The binder covers a patch of strands and loops where hydrophobic side chains lie among charged ones. This surface belongs to an acyl-CoA thioesterase-like N-terminal HotDog domain-containing protein from an unclassified Sphingopyxis, and the binder is a 115-residue nanobody.

Target sequence: MNKPFPTGDILAHSPFAAFLGVEMDESDGAHLYRLVERERLVGNVQLPALHGGAIAAFLELCCAAELARVAGLHTPPRPISINLQYIASAGPVPTFSKPQVRRIGRRVAVVHGEAWQLGPDKPICAAQCEFRI

Starting nanobody: QVQLVESGGALVQPGGSLRLSCAASGFTSKIKLMRWYRQAPGKEREWVAGMQSPGDWTSYEDSVKGRFTISRDDARNTVYLQMNSLKPEDTAVYYCNVWVNRDYWGQGTQVTVSS

In silico complex, binder last:
């Protein structure tokens, strides 16, 4: 019996996801996305704004991956728009998200993602993403 | 058989100190977060302090920064909240919380700060 691919192939076929260190944990039936903090992001340790950019990229990527999983997409959805709200400072530790597909229309889907380091009730960044499907 | 057991709650005078403990047992999956929450009468439960596991990274609610310290003892599988310079507004039931892929809660321990 063939098992489904929970994230489709988006994370497995994304050099950008591999570069960032984005993983999906299916343990205990959860679909928990994780941004593993990598010490060697291209040799520039003097770039504090990178945390914000990395979190934004993480949220877009995990929202796309979750949409692909939920909607059974065979190709990566294309982003139309991303609205970000930075809520709190990020620490130098792994970041998590459990995106929620809000709406799947005929040509457009809406996904909400929140990043957090201390639990879903303490988000550090939120994104509302629109994708072409 | 996951269990979280808090202890150390007491009645103390303003300016006093307490140390809360939370003994964790029965977890088979890796614990990701260890947290303390509190709930004062008639109010919503609020986050107080947290730390990621593994590692020593911690964060605190603004009103307790500099007064409260979260820590852990891996050998005893126990999480602590050291509370100094206690104020009447710190009066609450304090709950231990562990997050693996969902929340696990203790039953709480009462802290009362009153002269």
């Amino acid at each position: 019996m063939n098992k489904p691919f929970p994230t489709g192939d988006i994370l497995a076929h994304s050099p950008f996801a591999a570069f960032l260190g984005v993983e999906m944990d299916e343990s205990d039936g959860a679909h928990l996305y994780r941004l593993v903090e990598r010490e060697r992001l291209v040799g520039n340790v003097q770039l504090p704004a990178l945390h914000g950019g990395a979190i934004a990229a993480f949220l877009e990527l995990c929202c796309a991956a979750e949409l692909a999983r939920v909607a059974g997409l065979h190709t990566p959805p294309r982003p139309i728009s991303i609205n970000l709200q930075y809520i709190a400072s990020a620490g130098p530790v792994p970041t998590f998200s459990k995106p929620q597909v809000r709406r799947i229309g005929r040509r457009v889907a809406v996904v909400h993602g929140e990043a957090w380091q201390l639990g879903p009730d303490k988000p550090i960044c939120a994104a509302q993403c629109e994708f072409r499907i | 058989q996951v269990q979280l057991v808090e202890s150390g709650g007491a009645l103390v005078q303003p300016g006093g100190s307490l140390r809360l403990s939370c003994a964790a047992s029965g977890f088979t999956s890796k614990i990701k977060l260890m947290r303390w929450y509190r709930q004062a009468p008639g109010k919503e439960r609020e986050w107080v302090a947290g730390m990621q596991s593994p590692g020593d990274w911690t964060s605190y609610e603004d009103s307790v920064k500099g007064r409260f310290t979260i820590s852990r003892d891996d050998a005893r599988n126990t999480v602590y909240l050291q509370m100094n310079s206690l104020k009447p507004e710190d009066t609450a039931v304090y709950y231990c919380n562990v997050w693996v892929n969902r929340d696990y809660w203790g039953q709480g321990t009462q802290v009362t700060v009153s002269s």

Numbering runs sequentially along each chain rather than by an antibody scheme, and mutations are always in the binder. All structures and outcomes here are computed from models of the interface, not measured. Each mutant is built on the working design, the best so far.

Compared with the starting design, the binder carrying Q52L/D56N shows a large loss of predicted affinity. In CDR2, Q52 hydrogen-bonds to the backbone of target P94 and Q117, while binder D56 has no steady contact. The mutant cannot be placed reliably, plausibly because leucine cannot make those bonds.

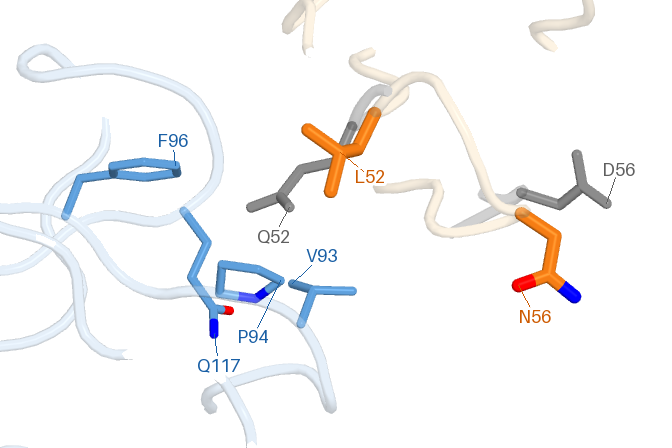
Q52L/D56N laid onto the earlier pose, with old side chains gray, new ones orange, and target V93, P94, F96 and Q117 blue. In every panel, a dashed line is a polar contact in that particular model; only those that persist from model to model count as bonds in the text.

With L33Y/S59N, predicted binding weakens sharply. L33 in CDR1 rests against target L118, which S59 in CDR2 only grazes. No dependable pose emerges; tyrosine may be too bulky here, though its effect is not isolated.

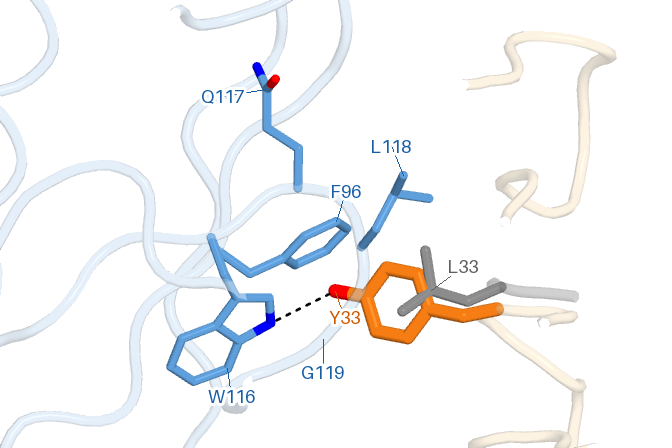
L33Y beside target F96, W116 and L118.

With W99H/N101R, modelled binding comes out far weaker than for the working design. In CDR3, W99 covers target L32, W116 and P120, and N101 hydrogen-bonds to target D28. Histidine offers less hydrophobic surface and arginine needs more room, so either could explain the uncertain pose.

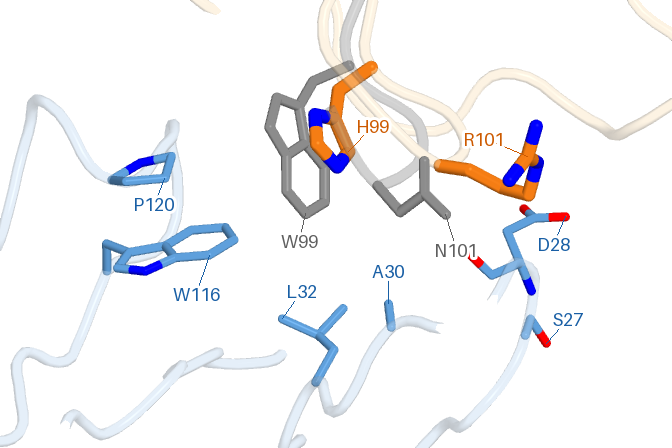
W99H/N101R laid onto the earlier pose, near target D28, L32, W116 and P120.

For Q52L/N101R, expected affinity is much lower. Both mutations remove amides that hydrogen-bond to the target, and the model finds no convincing alternative arrangement.

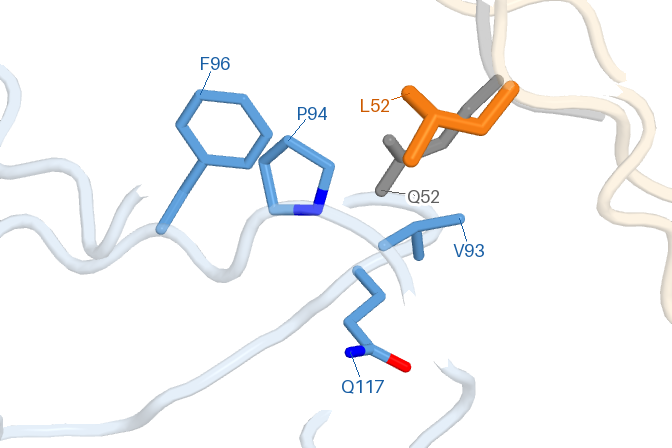
Q52L laid onto the earlier pose, near target P94 and Q117.

Against the working design, S59I/V100I shows a large loss of computed affinity. The original residues only brush target L118 and D28, respectively. These light contacts do not explain why the mutant lacks a reliable pose.

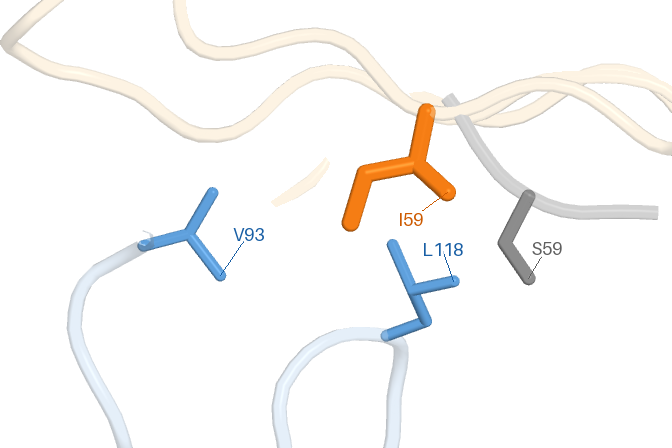
S59I beside target V93 and L118.

With G50M/N101D, predicted binding falls steeply, and the pose is uncertain. G50 in CDR2 lies by target L118, where methionine may crowd the interface. Aspartate at binder position 101 may also repel target D28, the asparagine's partner.

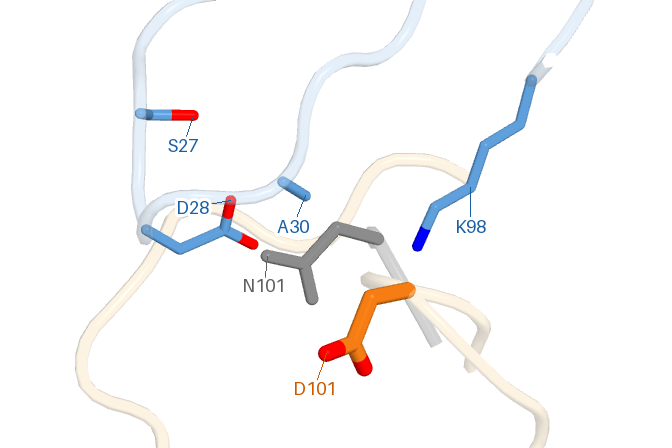
N101D near target S27, D28, A30 and K98.

With R35L/S59N, modelled binding comes out far stronger. R35 in CDR1 gives up a salt bridge to target D121 and a hydrogen bond to the backbone of target L118, and leucine lies against L118 instead. Binder N59 remains marginal. Elsewhere, binder W47 gains a hydrogen bond to that same backbone, E61 a salt bridge to target K122, and N101 a hydrogen bond to target S27. The smaller, nonpolar residue may let the whole face settle better, although the two mutations are not separated. This becomes the working design.

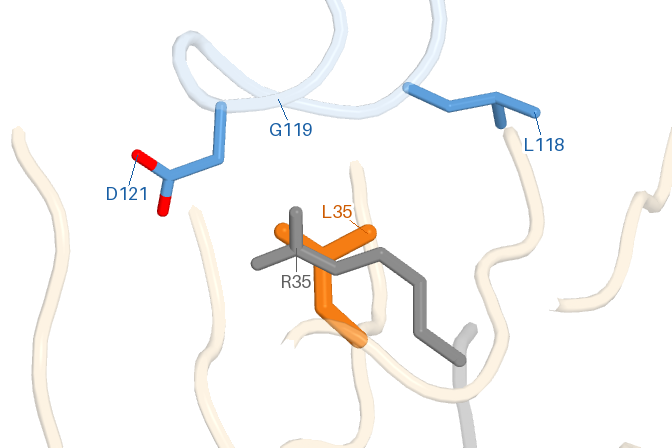
R35L beside target L118, G119 and D121.

For V100F/N101S, expected affinity is similar to that of the new working design. Binder position 100 skims target L32 either way. Serine trades the asparagine's hydrogen bonds for packing against target E26 and S27, and the binder's E61 salt bridge disappears, suggesting that these polar links are not all essential. Neither mutation is kept.

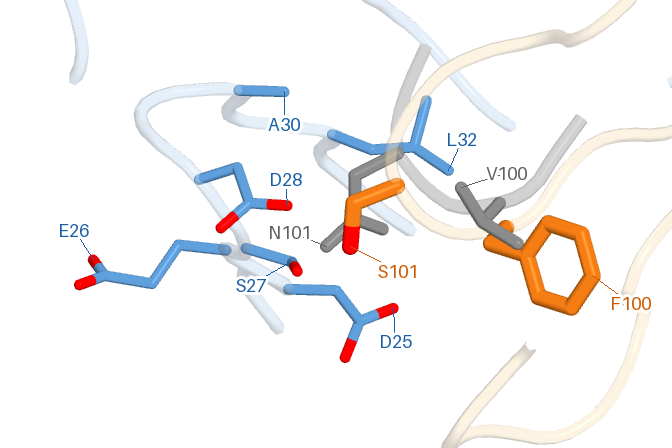
V100F/N101S near target D25, E26, S27 and L32.

Relative to the working design, L35I/Q52L shows a large loss of predicted affinity. Isoleucine reshapes the side chain facing target L118, while Q52L again removes hydrogen bonds to the target backbone. As with the earlier Q52L mutants, no trustworthy pose results.

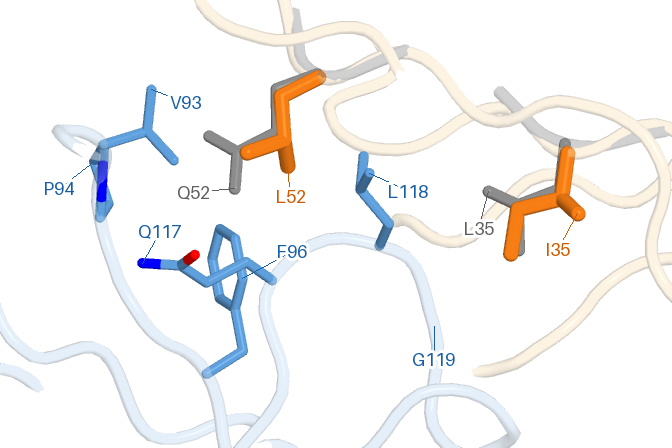
L35I/Q52L laid onto the earlier pose, near target P94, Q117 and L118.

With L35I/N101I, predicted binding improves. Binder I35 only lightly meets target L118 and G119. I101 gives up hydrogen bonds but lies along target D25, E26, S27, A30 and H31, a reminder that polar residues also offer surface to pack against. Both mutations join the working design, and the tolerance of L35I here points to Q52L as the previous mutant's problem.

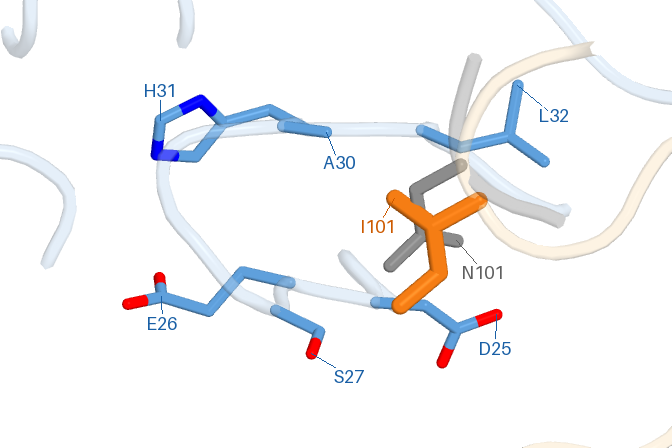
N101I beside target D25, E26, S27, A30 and H31.

With K32Y/M51G, computed binding comes out far weaker. K32 in CDR1 forms a salt bridge with target D25 and lays its carbon chain against target L32 and F96; tyrosine keeps only F96. Binder position 51 stays marginal, though glycine may loosen CDR2.

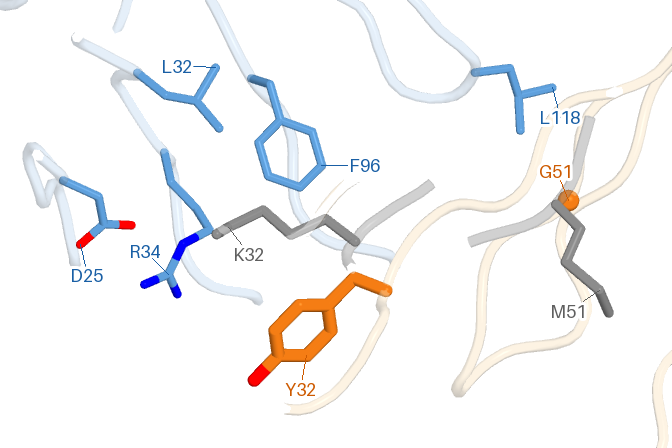
K32Y/M51G near target D25, L32, F96 and L118.

For W57M/I101N, expected affinity is lower. W57 in CDR2 spans target G91, P92, V93 and L118, whereas methionine loses the first two and picks up Q117. Binder N101 regains hydrogen bonds to target D25 and S27, yet the pair still loses, perhaps through poorer packing at either site.

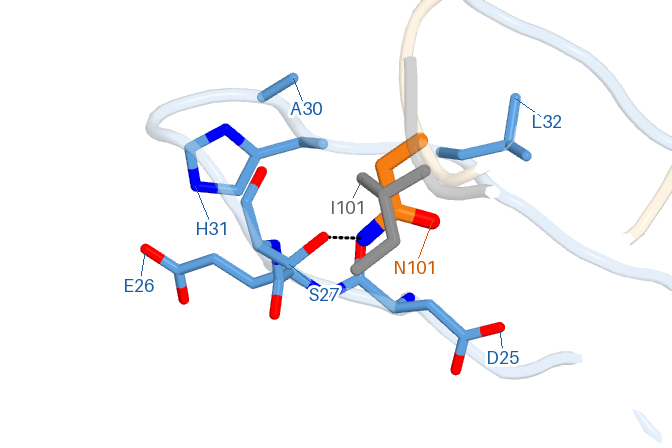
I101N beside target D25, S27, A30 and L32.

Compared with the working design, K32L/W99F shows a large drop in modelled affinity. Leucine loses the salt bridge to target D25 and the contact with target L32. Phenylalanine still meets target W116 and P120 but no longer reaches K98. Either loss could matter.

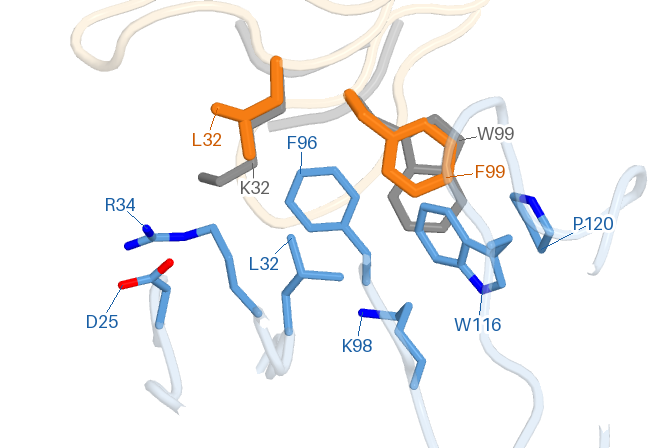
K32L/W99F near target D25, F96, K98, W116 and P120.

With T58A/R102L, predicted binding holds steady. T58 in CDR2 has only a glancing contact with target L118 to lose, and CDR3 position 102 leans on target A30 with either side chain. The working design is unchanged.

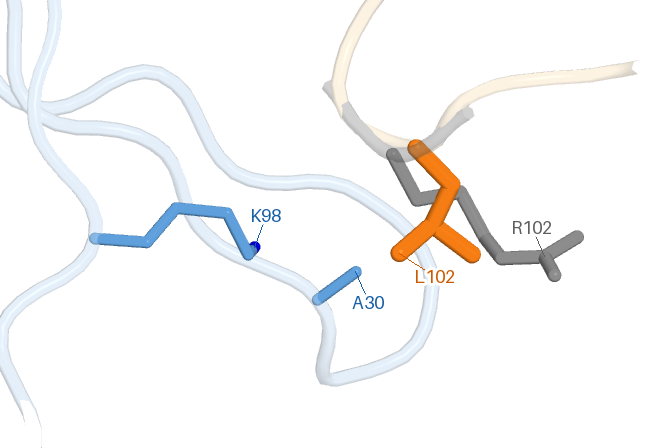
R102L near target A30 and K98.

With K32M/I101M, computed binding comes out much weaker. Binder M32 shifts to target R34 and P94, with no charge to pair with D25. Binder M101 retains only target D25 and S27, and a new contact between binder R102 and target D28 does not appear to compensate.

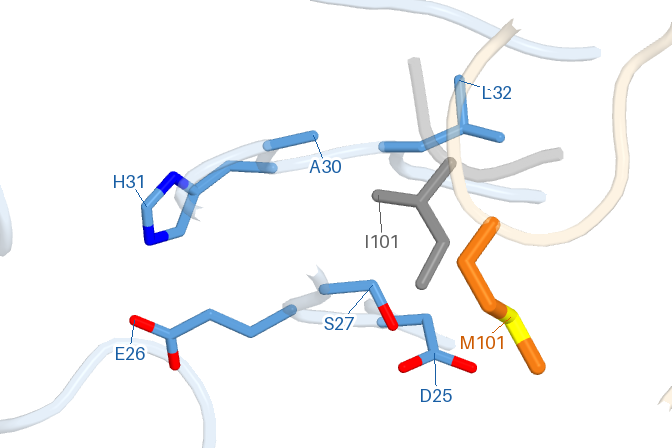
I101M beside target D25, S27, A30 and H31.

For L33M/I35F, expected affinity is far lower. Binder L33 now nestles against target F96, W116 and L118, and methionine loses L118. Phenylalanine makes fuller contact with target L118 and G119, but its bulk may disturb the fit: more contact need not mean a better interface.

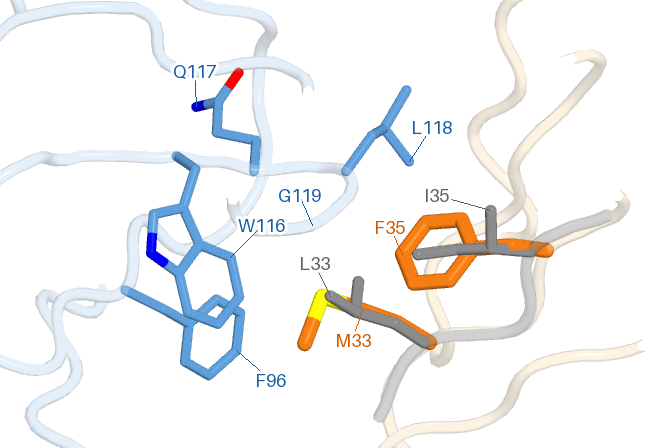
L33M/I35F near target F96, W116, L118 and G119.

The best design overall carries R35I/S59N/N101I. It has a confidently modelled interface and is predicted to bind far better than the starting nanobody.

Final sequence: QVQLVESGGALVQPGGSLRLSCAASGFTSKIKLMIWYRQAPGKEREWVAGMQSPGDWTNYEDSVKGRFTISRDDARNTVYLQMNSLKPEDTAVYYCNVWVIRDYWGQGTQVTVSS

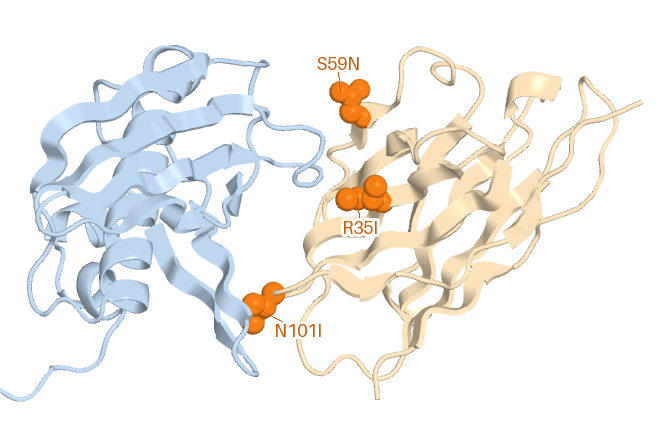
The final complex, with the target pale blue, the binder pale orange and the R35I/S59N/N101I side chains as orange spheres.

On this target, the predictions favor a binder that surrounds target L118 with well-fitted hydrophobic side chains: L33, W47 and W57, with leucine or isoleucine at position 35. In CDR3, they favor the broad W99 ring against target W116 and P120, and isoleucine at 101 along the target stretch from D25 to H31. The polar contacts most worth keeping appear to be binder K32 with target D25, and binder Q52 with the backbone of target P94 and Q117. Framework Y37 and E61 add links to target D121 and K122, while binder positions 58 and 102 look tolerant.

The predictions disfavor mutants that remove the charge at binder position 32 or the amide at 52, shrink tryptophan 57 or 99, or put aromatic bulk at 33 or 35. Those with methionine at 50, isoleucines at 59 and 100, or a charge or methionine at 101 also fare poorly. Because the mutations come in pairs, each single-position preference remains an inference.